# Fitting an antibody Fv to a charged helical surface

The site on this target, a PH domain-containing protein, posed a problem of mixed chemistry. Its helices presented leucine, isoleucine and alanine beside glutamate and lysine, so a binder had to cover nonpolar surface without stranding nearby charges.

Target sequence: MERSTSAMKQEEWIKNLKLAIIKEDIESIASLIKTLDPHQGKLEEIRALLQEAIKIVSSKKESIAQDIKKLQRASKYIK

Starting Fv: VH: QVQLVESGAEVKKPGSSVKVSCKASGGSLSNYSISWVRQAPGRGLEWMGRFSFLLDYLNYAQNFPGRVTITADKSTSTVYMELRSLTSDDTAVYYCARDENGSGDDVWGQGTMVTVSS VL: AIRMTQSPSTLSASVGDRVTITCRASQTVYNSLAWYQQKPGKAPKLLIYDASKLQSGVPSRFSGSGSGTEFTLTISSLQPDDFATYYCQQLRISFPWTFGQGTRLEIK

Predicted structure:
């Protein structure tokens, strides 16, 4: 039951990140990356989503872009 | 390693439609996108649109208004591009290509020649 | 749409030459720029992604540089296999994505 609840939270997080990417919502992307939980699996999908997110937040949001790059590098090694 | 195999060459009459398929083998497309790119004989590359399996989302080029439909069958890892109201200007090779989510097209289909003539 | 302009349109060079091809964008594409090589009758081949990153399996004589609106592809010592047409492509998330018109590199 606790595992099921945690999996539902991650699925909702992934869904919200996909919507933020589609809408090009930089503020939502910034909020969501602060709450990434790498212990719940799906690292390949999350890594692909972060690749899309970095394209949205590019040079004008450098601090957010650097945070996303750190997560991309970390997800590479967790594999 | 992923390979993209496109459907065979087509000869079409003006005013008709063509539907080209692109099937992936040797890997999953679930975290990738498929773009459609065409090239008229002796001409450059022209991006037509993409389907993102990752986002379940479509984007189209503006210079084909209402003429292009891209669809996907996730169960067979197949993407289709349909071009309607064909003219001789649509004679081209049609490529599908896998995109690493905005980083570039690293795997290409062999191309599908579509010839539009009376 | 973001217009991509390559220069030169045709380039004649000899084996061993250093070759530079330029791609200019009508507005910033940040580092979302790819370079492709295409030989007659073949699909394009990805050389460079994210402006400067070398694709796996591409010889190290190929390099990319630039950001924003101006980008270059450099071949440090031209080989016989490098005579082809080269395209840049911008892949900024603000669709549509667009290609440059191409640069034909031919033997002098």
């Amino acid at each position: 039951m606790e595992r099921s609840t945690s999996a539902m939270k991650q699925e909702e997080w992934i869904k919200n990140l996909k919507l933020a990417i589609i809408k090009e919502d930089i503020e939502s992307i910034a909020s969501l990356i602060k709450t990434l939980d790498p212990h719940q699996g799906k690292l390949e999908e999350i890594r692909a989503l972060l690749q899309e997110a970095i394209k949205i937040v590019s040079s004008k949001k450098e601090s957010i872009a650097q945070d996303i790059k750190k997560l991309q590098r970390a997800s590479k090694y967790i594999k | 390693q992923v390979q993209l195999v496109e459907s065979g060459a087509e000869v079409k009459k003006p005013g008709s439609s063509v539907k080209v398929s692109c099937k992936a083998s040797g890997g999953s497309l679930s975290n990738y996108s498929i773009s459609w790119v065409r090239q008229a004989p002796g001409r450059g590359l022209e991006w037509m649109g993409r389907f993102s399996f990752l986002l379940d989302y479509l984007n189209y080029a503006q210079n084909f208004p209402g003429r292009v439909t891209i669809t996907a069958d996730k169960s067979t890892s197949t993407v289709y591009m349909e071009l309607r109201s064909l003219t001789s200007d649509d004679t081209a090779v049609y490529y599908c290509a896998r995109d690493e989510n905005g980083s570039g097209d690293d795997v290409w289909g062999q191309g599908t020649m579509v010839t539009v003539s009376s | 749409a973001i217009r991509m302009t390559q220069s030169p349109s045709t380039l004649s060079a000899s084996v061993g030459d250093r070759v530079t091809i330029t791609c200019r964008a009508s507005q910033t594409v940040y580092n979302s720029l790819a370079w492709y090589q295409q030989k007659p009758g073949k699909a394009p081949k990805l050389l460079i992604y994210d402006a400067s990153k070398l694709q796996s399996g591409v010889p190290s004589r190929f390099s990319g540089s630039g950001s924003g609106t101006e980008f270059t592809l450099t071949i440090s010592s031209l080989q016989p296999d490098d005579f082809a047409t080269y395209y840049c492509q911008q892949l900024r998330i603000s669709f549509p994505w667009t290609f440059g018109q191409g640069t034909r590199l031919e033997i002098k």

All structures and binding outcomes here were computed predictions, not measurements. Numbering is sequential along each chain. Binder residues are marked HC (heavy chain) or LC (light chain), and unmarked residues belong to the target. Each candidate was built on the running best, initially the starting Fv, and compared with it.

## LC p.Asp50Ser

LC Asp50, in CDR-L2, formed a salt bridge with Lys55. Following its change to serine, the binder was predicted to bind more weakly. No reliable pose emerged, plausibly because a neutral hydroxyl could not replace the carboxylate opposite lysine.

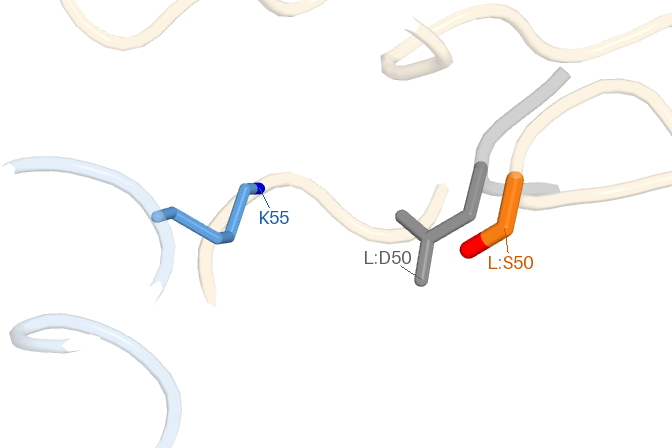
LC p.Asp50Ser beside Lys55, with the old side chain gray, the new one orange and target residues blue. Throughout, dashed lines are the polar contacts of just the one model drawn; the text follows the consensus of the predictions, so the two can differ.

## HC p.Tyr57Trp / LC p.Ile93Leu

HC Tyr57 in CDR-H2 rested against Ile22, and LC Ile93 in CDR-L3 against Ile56. The predicted effect of the pair on binding was detrimental. The complex could not be modelled with confidence. Both mutations kept nonpolar surface but reshaped it, and either could have been responsible.

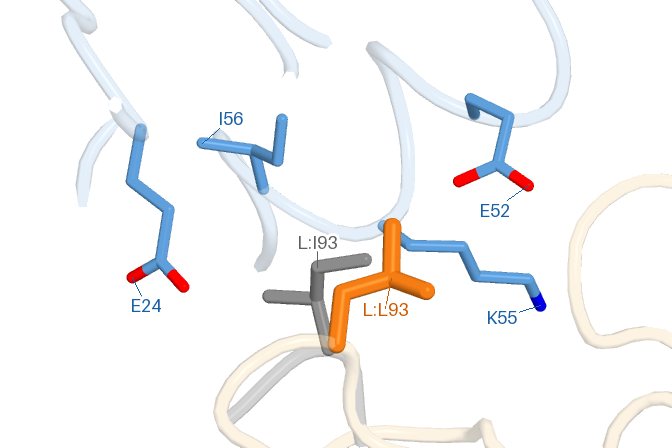
LC p.Ile93Leu laid onto the earlier pose, near Glu24, Glu52, Lys55 and Ile56.

## HC p.Arg50Tyr

HC Arg50, in CDR-H2, made a salt bridge to Glu52. With tyrosine there, the model suggested, the binder may well bind less avidly. Its placement became uncertain, perhaps because this orientation relied on the charge pair.

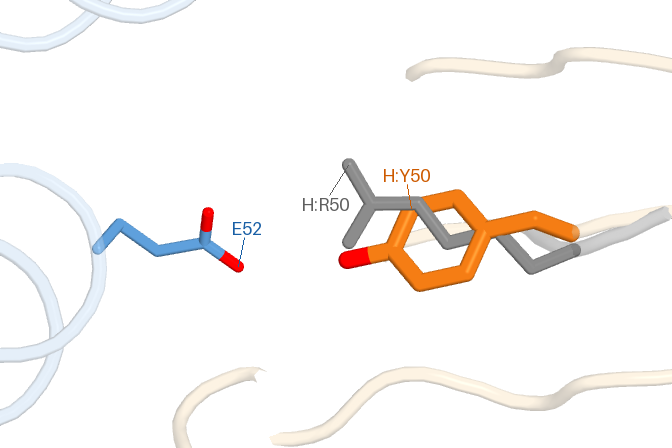
HC p.Arg50Tyr laid onto the earlier pose, beside Glu52.

## HC p.Leu58Ile

HC Leu58, also in CDR-H2, had no persistent contact with the target. Given this mutation, the candidate was expected to roughly equal the running best in binding. Isoleucine likewise stayed clear of the target, which probably explained the indifference, although HC Asn31 lost its contact with Glu45. The mutation was not kept.

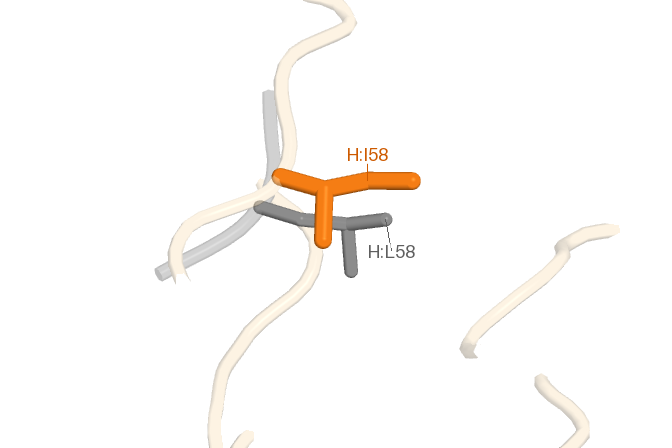
HC p.Leu58Ile, with no target residue close enough to draw.

## HC p.Leu54Ile / HC p.Tyr57Ile

HC Leu54, in CDR-H2, lay against Ala48 and Leu49 and hydrogen-bonded to Lys18 through its backbone, while HC Tyr57 contacted Ile22. Following both changes, modelled binding was weaker. No dependable pose remained. Branching near the backbone may have disturbed the loop, but the two effects could not be separated.

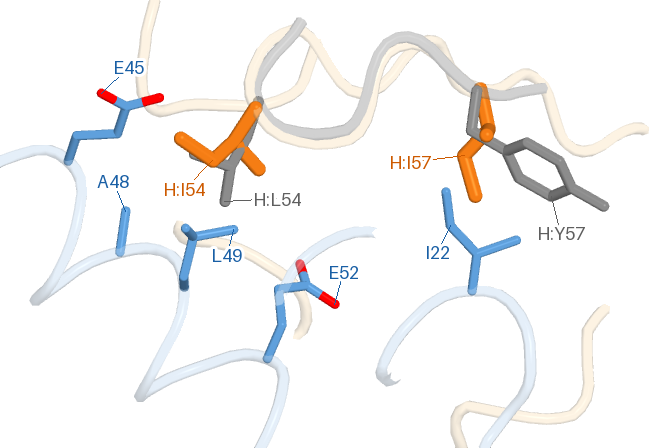
HC p.Leu54Ile / HC p.Tyr57Ile near Ile22, Ala48, Leu49 and Glu52.

## HC p.Tyr57Arg

This candidate replaced only the HC Tyr57 ring lying on Ile22. The computed effect on binding was unfavorable. The pose was left unresolved; a flexible, charged side chain was presumably a poor cover for isoleucine.

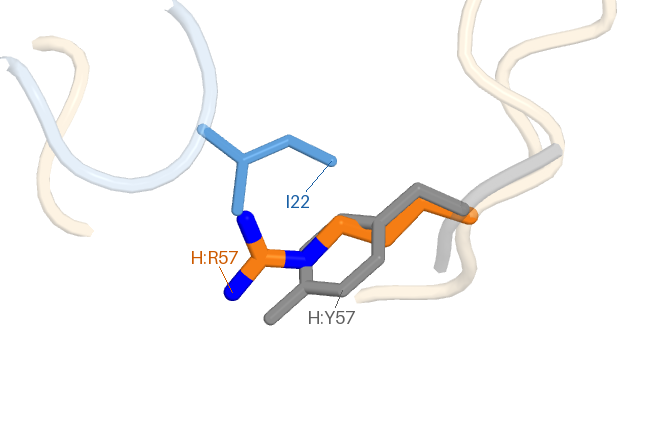
HC p.Tyr57Arg beside Ile22.

## HC p.Arg50Lys / HC p.Tyr57Met

These mutations altered the partners of Glu52 and Ile22, respectively. With both, the binder was predicted to hold the target less avidly. There was no trustworthy pose. Positive charge and hydrophobicity survived, so the flat shape of the guanidinium, the ring or both may have mattered.

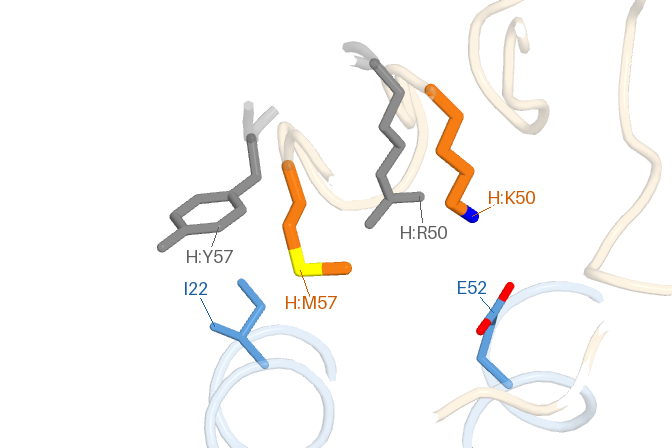
HC p.Arg50Lys / HC p.Tyr57Met near Glu52 and Ile22.

## LC p.Asp50Glu

Here the acid paired with Lys55 grew by one methylene. Given that extension, the candidate was expected to fall short of the running best in binding. It did not dock convincingly. Together with the serine result, this suggested that the position needed both the charge and the short reach of aspartate.

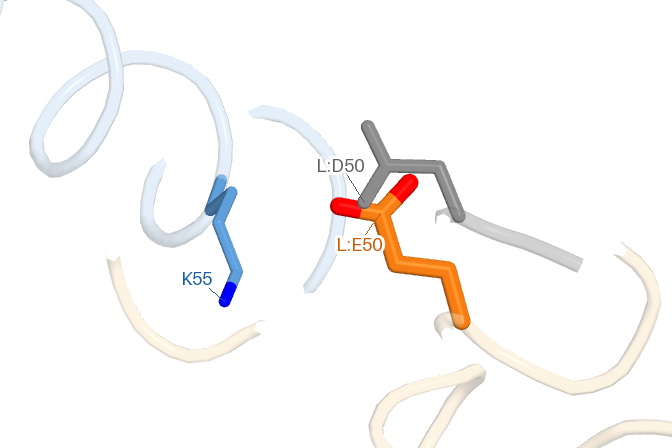
LC p.Asp50Glu beside Lys55.

## HC p.Arg50Tyr / HC p.Leu54Lys

HC Arg50 had paired with Glu52, and HC Leu54 had touched Lys18, Ala48 and Leu49. Following their joint replacement, predicted binding was about as strong as before. The Fv, however, adopted a different pose, with HC Tyr50 on Leu19 and HC Lys54 on Ile22. This looked like an alternative fit rather than tolerance within the original one, and it was not carried forward.

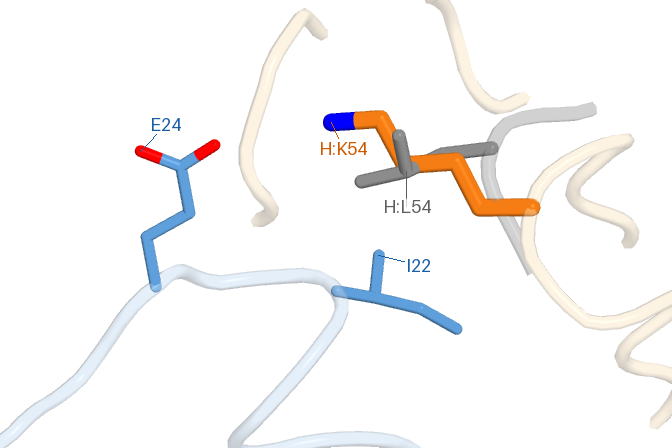
HC p.Leu54Lys near Ile22 and Glu24, with the old binder laid onto the new pose.

## HC p.Tyr57Gln

Glutamine took the place of the HC tyrosine that covered Ile22. The effect on modelled binding was detrimental. No pose was well defined. Since a neutral amide fared poorly as arginine had, loss of the aromatic face seemed a likelier cause than added charge.

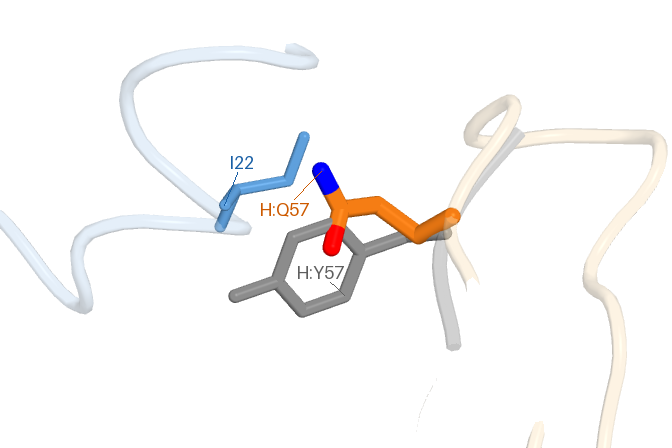
HC p.Tyr57Gln beside Ile22.

## HC p.Ser103Trp

HC Ser103, in CDR-H3, only grazed Lys55. With tryptophan, the binder may well grip the target less avidly, according to the prediction. The model settled on no clear arrangement, possibly because the indole crowded the helix around Lys55.

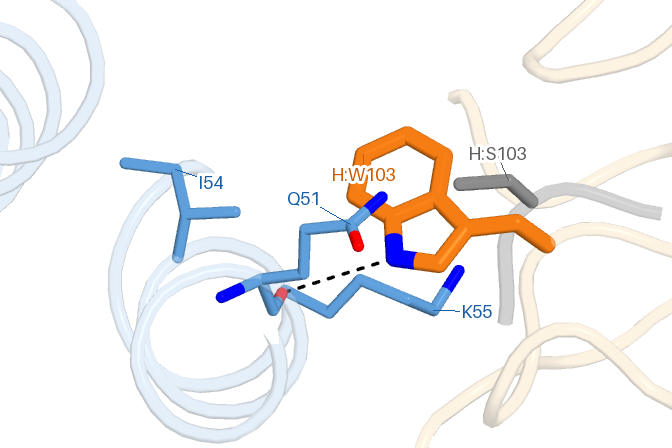
HC p.Ser103Trp near Gln51, Ile54 and Lys55.

## LC p.Ile93Pro

LC Ile93 lay against Ile56. Given proline at this position, the candidate was expected to surpass the running best in binding, and it took over that role. LC Pro93 touched both Lys55 and Ile56, while HC Asn31 left Glu45. The ring may have held CDR-L3 in a suitable shape while supplying a compact nonpolar surface.

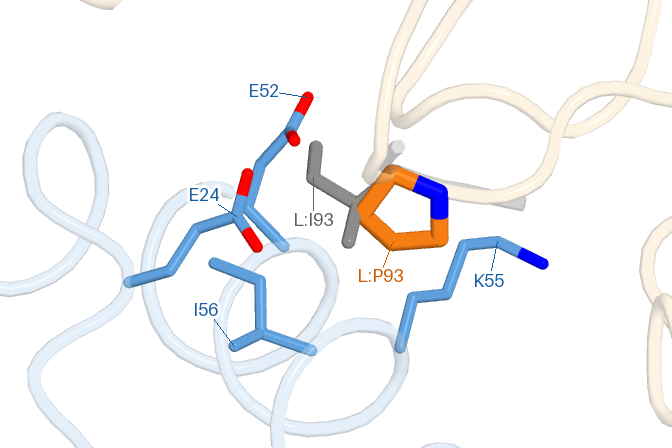
LC p.Ile93Pro near Glu24, Glu52, Lys55 and Ile56.

## HC p.Leu55Lys

HC Leu55, in CDR-H2, nestled among Lys18, Ile21 and Ile22. Following its change to lysine, the binder was predicted to bind far more weakly. No credible pose was found. The mutation would have pushed a positive charge against two isoleucines and next to another lysine, a likely double penalty.

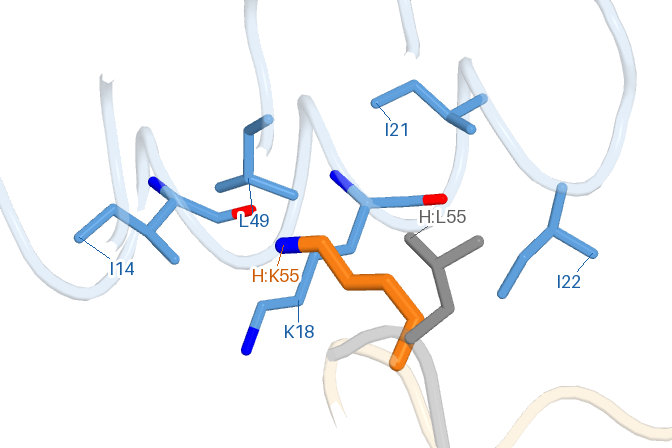
HC p.Leu55Lys laid onto the earlier pose, near Ile14, Lys18, Ile21, Ile22 and Leu49.

## LC p.Pro93Val

LC Pro93 spanned Lys55 and Ile56. The computed effect of valine on binding was strongly detrimental. The Fv could no longer be placed reliably. Valine is nonpolar and close to proline in size, which pointed to the ring's geometry as the missing property.

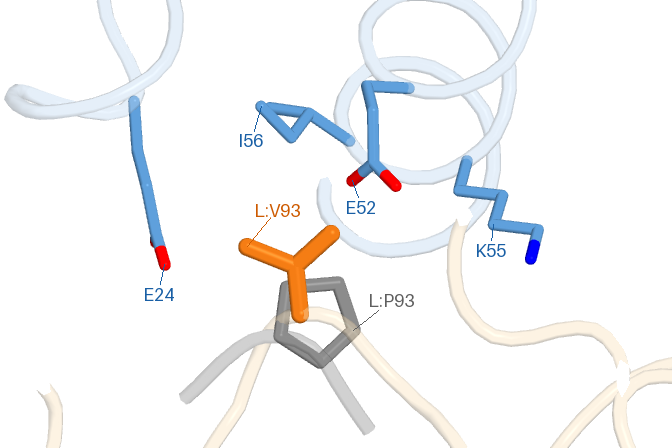
LC p.Pro93Val near Glu24, Glu52, Lys55 and Ile56.

## LC p.Pro93Ala

Alanine reduced the same LC ring on Lys55 and Ile56 to a methyl group. With it, predicted binding was less avid. Both contacts persisted, LC Ser32 gained a hydrogen bond to Lys55, and HC Asn101 reached Ala48 as HC Asn31 lost it. The contacts did not explain the decline, though a looser backbone might have.

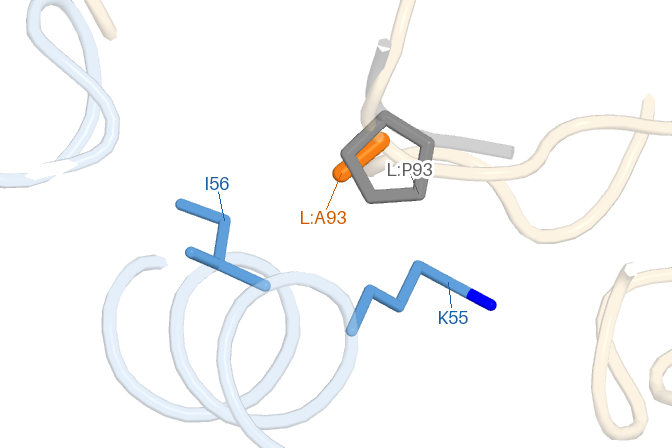
LC p.Pro93Ala beside Lys55 and Ile56.

## HC p.Asn31Val

In the running best, HC Asn31 of CDR-H1 sat against Ala48. Given valine, the candidate was expected to bind more strongly, and it became the running best. HC Val31 contacted Glu44 as well as Ala48, although LC Tyr30 lost a hydrogen bond to the Ser59 backbone. Valine probably suited the alanine methyl and the glutamate's aliphatic stem better than an amide did.

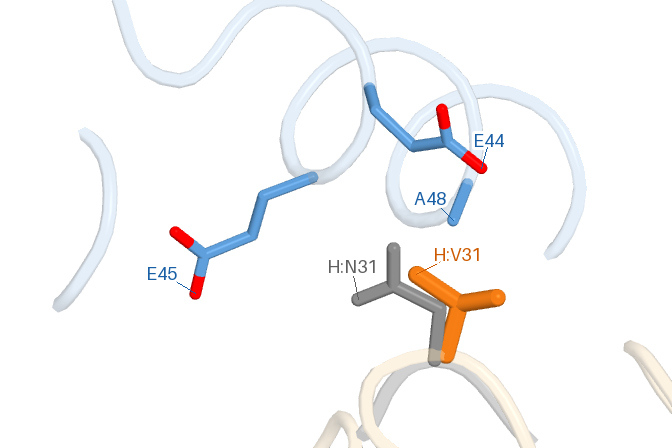
HC p.Asn31Val near Glu44, Glu45 and Ala48.

## LC p.Tyr30Asn / LC p.Pro93Asp

LC Tyr30, in CDR-L1, leaned on Ser59, and LC Pro93 on Lys55 and Ile56. Following these mutations, modelled binding was weaker. LC Asn30 hydrogen-bonded to the side chain and backbone of Ser59 and touched Glu62. LC Asp93 also bonded to Ser59 and still met Ile56, but it approached Glu24, whose hydrogen bond with LC Ser94 disappeared. Repulsion and loss of the ring may have outweighed the new bonds, though neither mutation was tested alone.

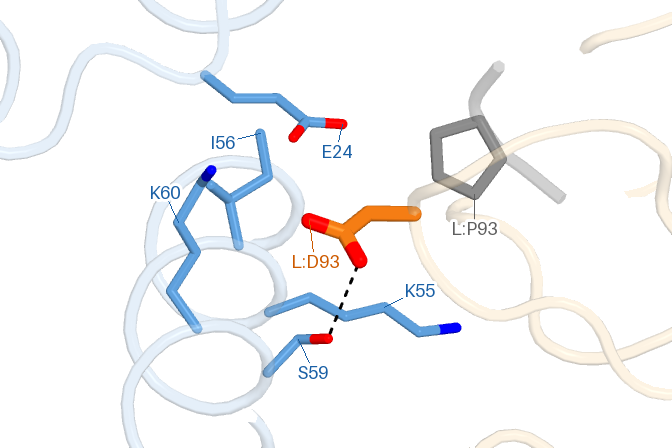
LC p.Pro93Asp near Glu24, Lys55, Ile56, Ser59 and Lys60.

## HC p.Asn101Ala / LC p.Tyr30Arg

HC Asn101, in CDR-H3, lay against Gln51 and Glu52, and LC Tyr30 against Ser59. The predicted effect on binding was favorable, and both mutations were kept. HC Ala101 preserved its contacts and added a backbone hydrogen bond to Lys55, while LC Arg30 stayed on Ser59 and hydrogen-bonded to Ser58. The smaller residue may have let CDR-H3 settle closer, and arginine offered a long polar arm, but the gain belonged to the pair.

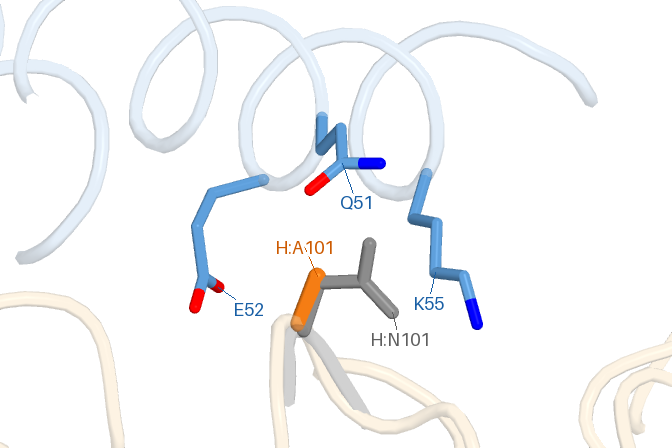
HC p.Asn101Ala near Gln51, Glu52 and Lys55.

## What the target wanted from a binder

The best design carried HC p.Asn31Val / HC p.Asn101Ala / LC p.Tyr30Arg / LC p.Ile93Pro. It had a confidently modelled interface and was predicted to bind far better than the starting Fv.

Final Fv: VH: QVQLVESGAEVKKPGSSVKVSCKASGGSLSVYSISWVRQAPGRGLEWMGRFSFLLDYLNYAQNFPGRVTITADKSTSTVYMELRSLTSDDTAVYYCARDEAGSGDDVWGQGTMVTVSS VL: AIRMTQSPSTLSASVGDRVTITCRASQTVRNSLAWYQQKPGKAPKLLIYDASKLQSGVPSRFSGSGSGTEFTLTISSLQPDDFATYYCQQLRPSFPWTFGQGTRLEIK

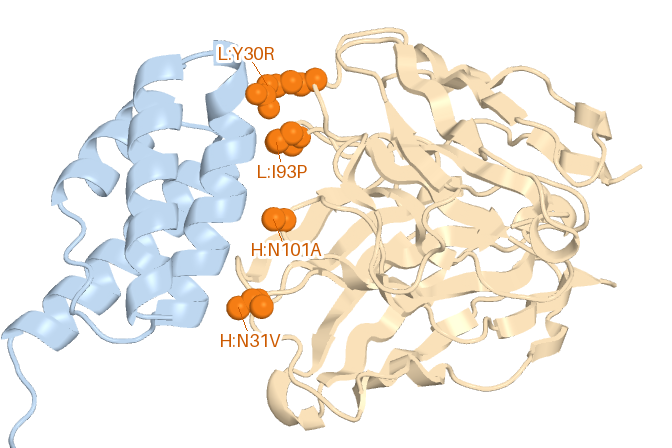
The whole final complex, with the target pale blue, the binder pale orange and side chains that differ from the start as orange spheres.

The predictions favored nonpolar cover for the hydrophobic patches: HC Leu55 on Ile21 and Ile22, aromatic HC Tyr57 on Ile22, and HC Leu54 and HC Val31 around Ala48. Against Lys55 and Ile56, proline was the preferred residue at LC 93.

Lys55 was the polar hub, pairing with the short acid LC Asp50 and hydrogen-bonding to HC Ser103 and the backbones of HC Ala101 and HC Gly102, all small residues. HC Glu100 paired with Arg47, LC Ser94 bonded to Glu24, and LC Arg30 to Ser58. Arginine remained the prudent choice at HC 50, although its salt bridge to Glu52 was not evident in the final model.

The predictions argued against lysine at HC 55, flexible polar residues at HC 57, bulk at HC 103, a neutral or longer side chain at LC 50 and, more tentatively, an acid near Glu24. Even conservative swaps fared poorly at several contact positions, suggesting that this surface selected for shape as well as chemistry.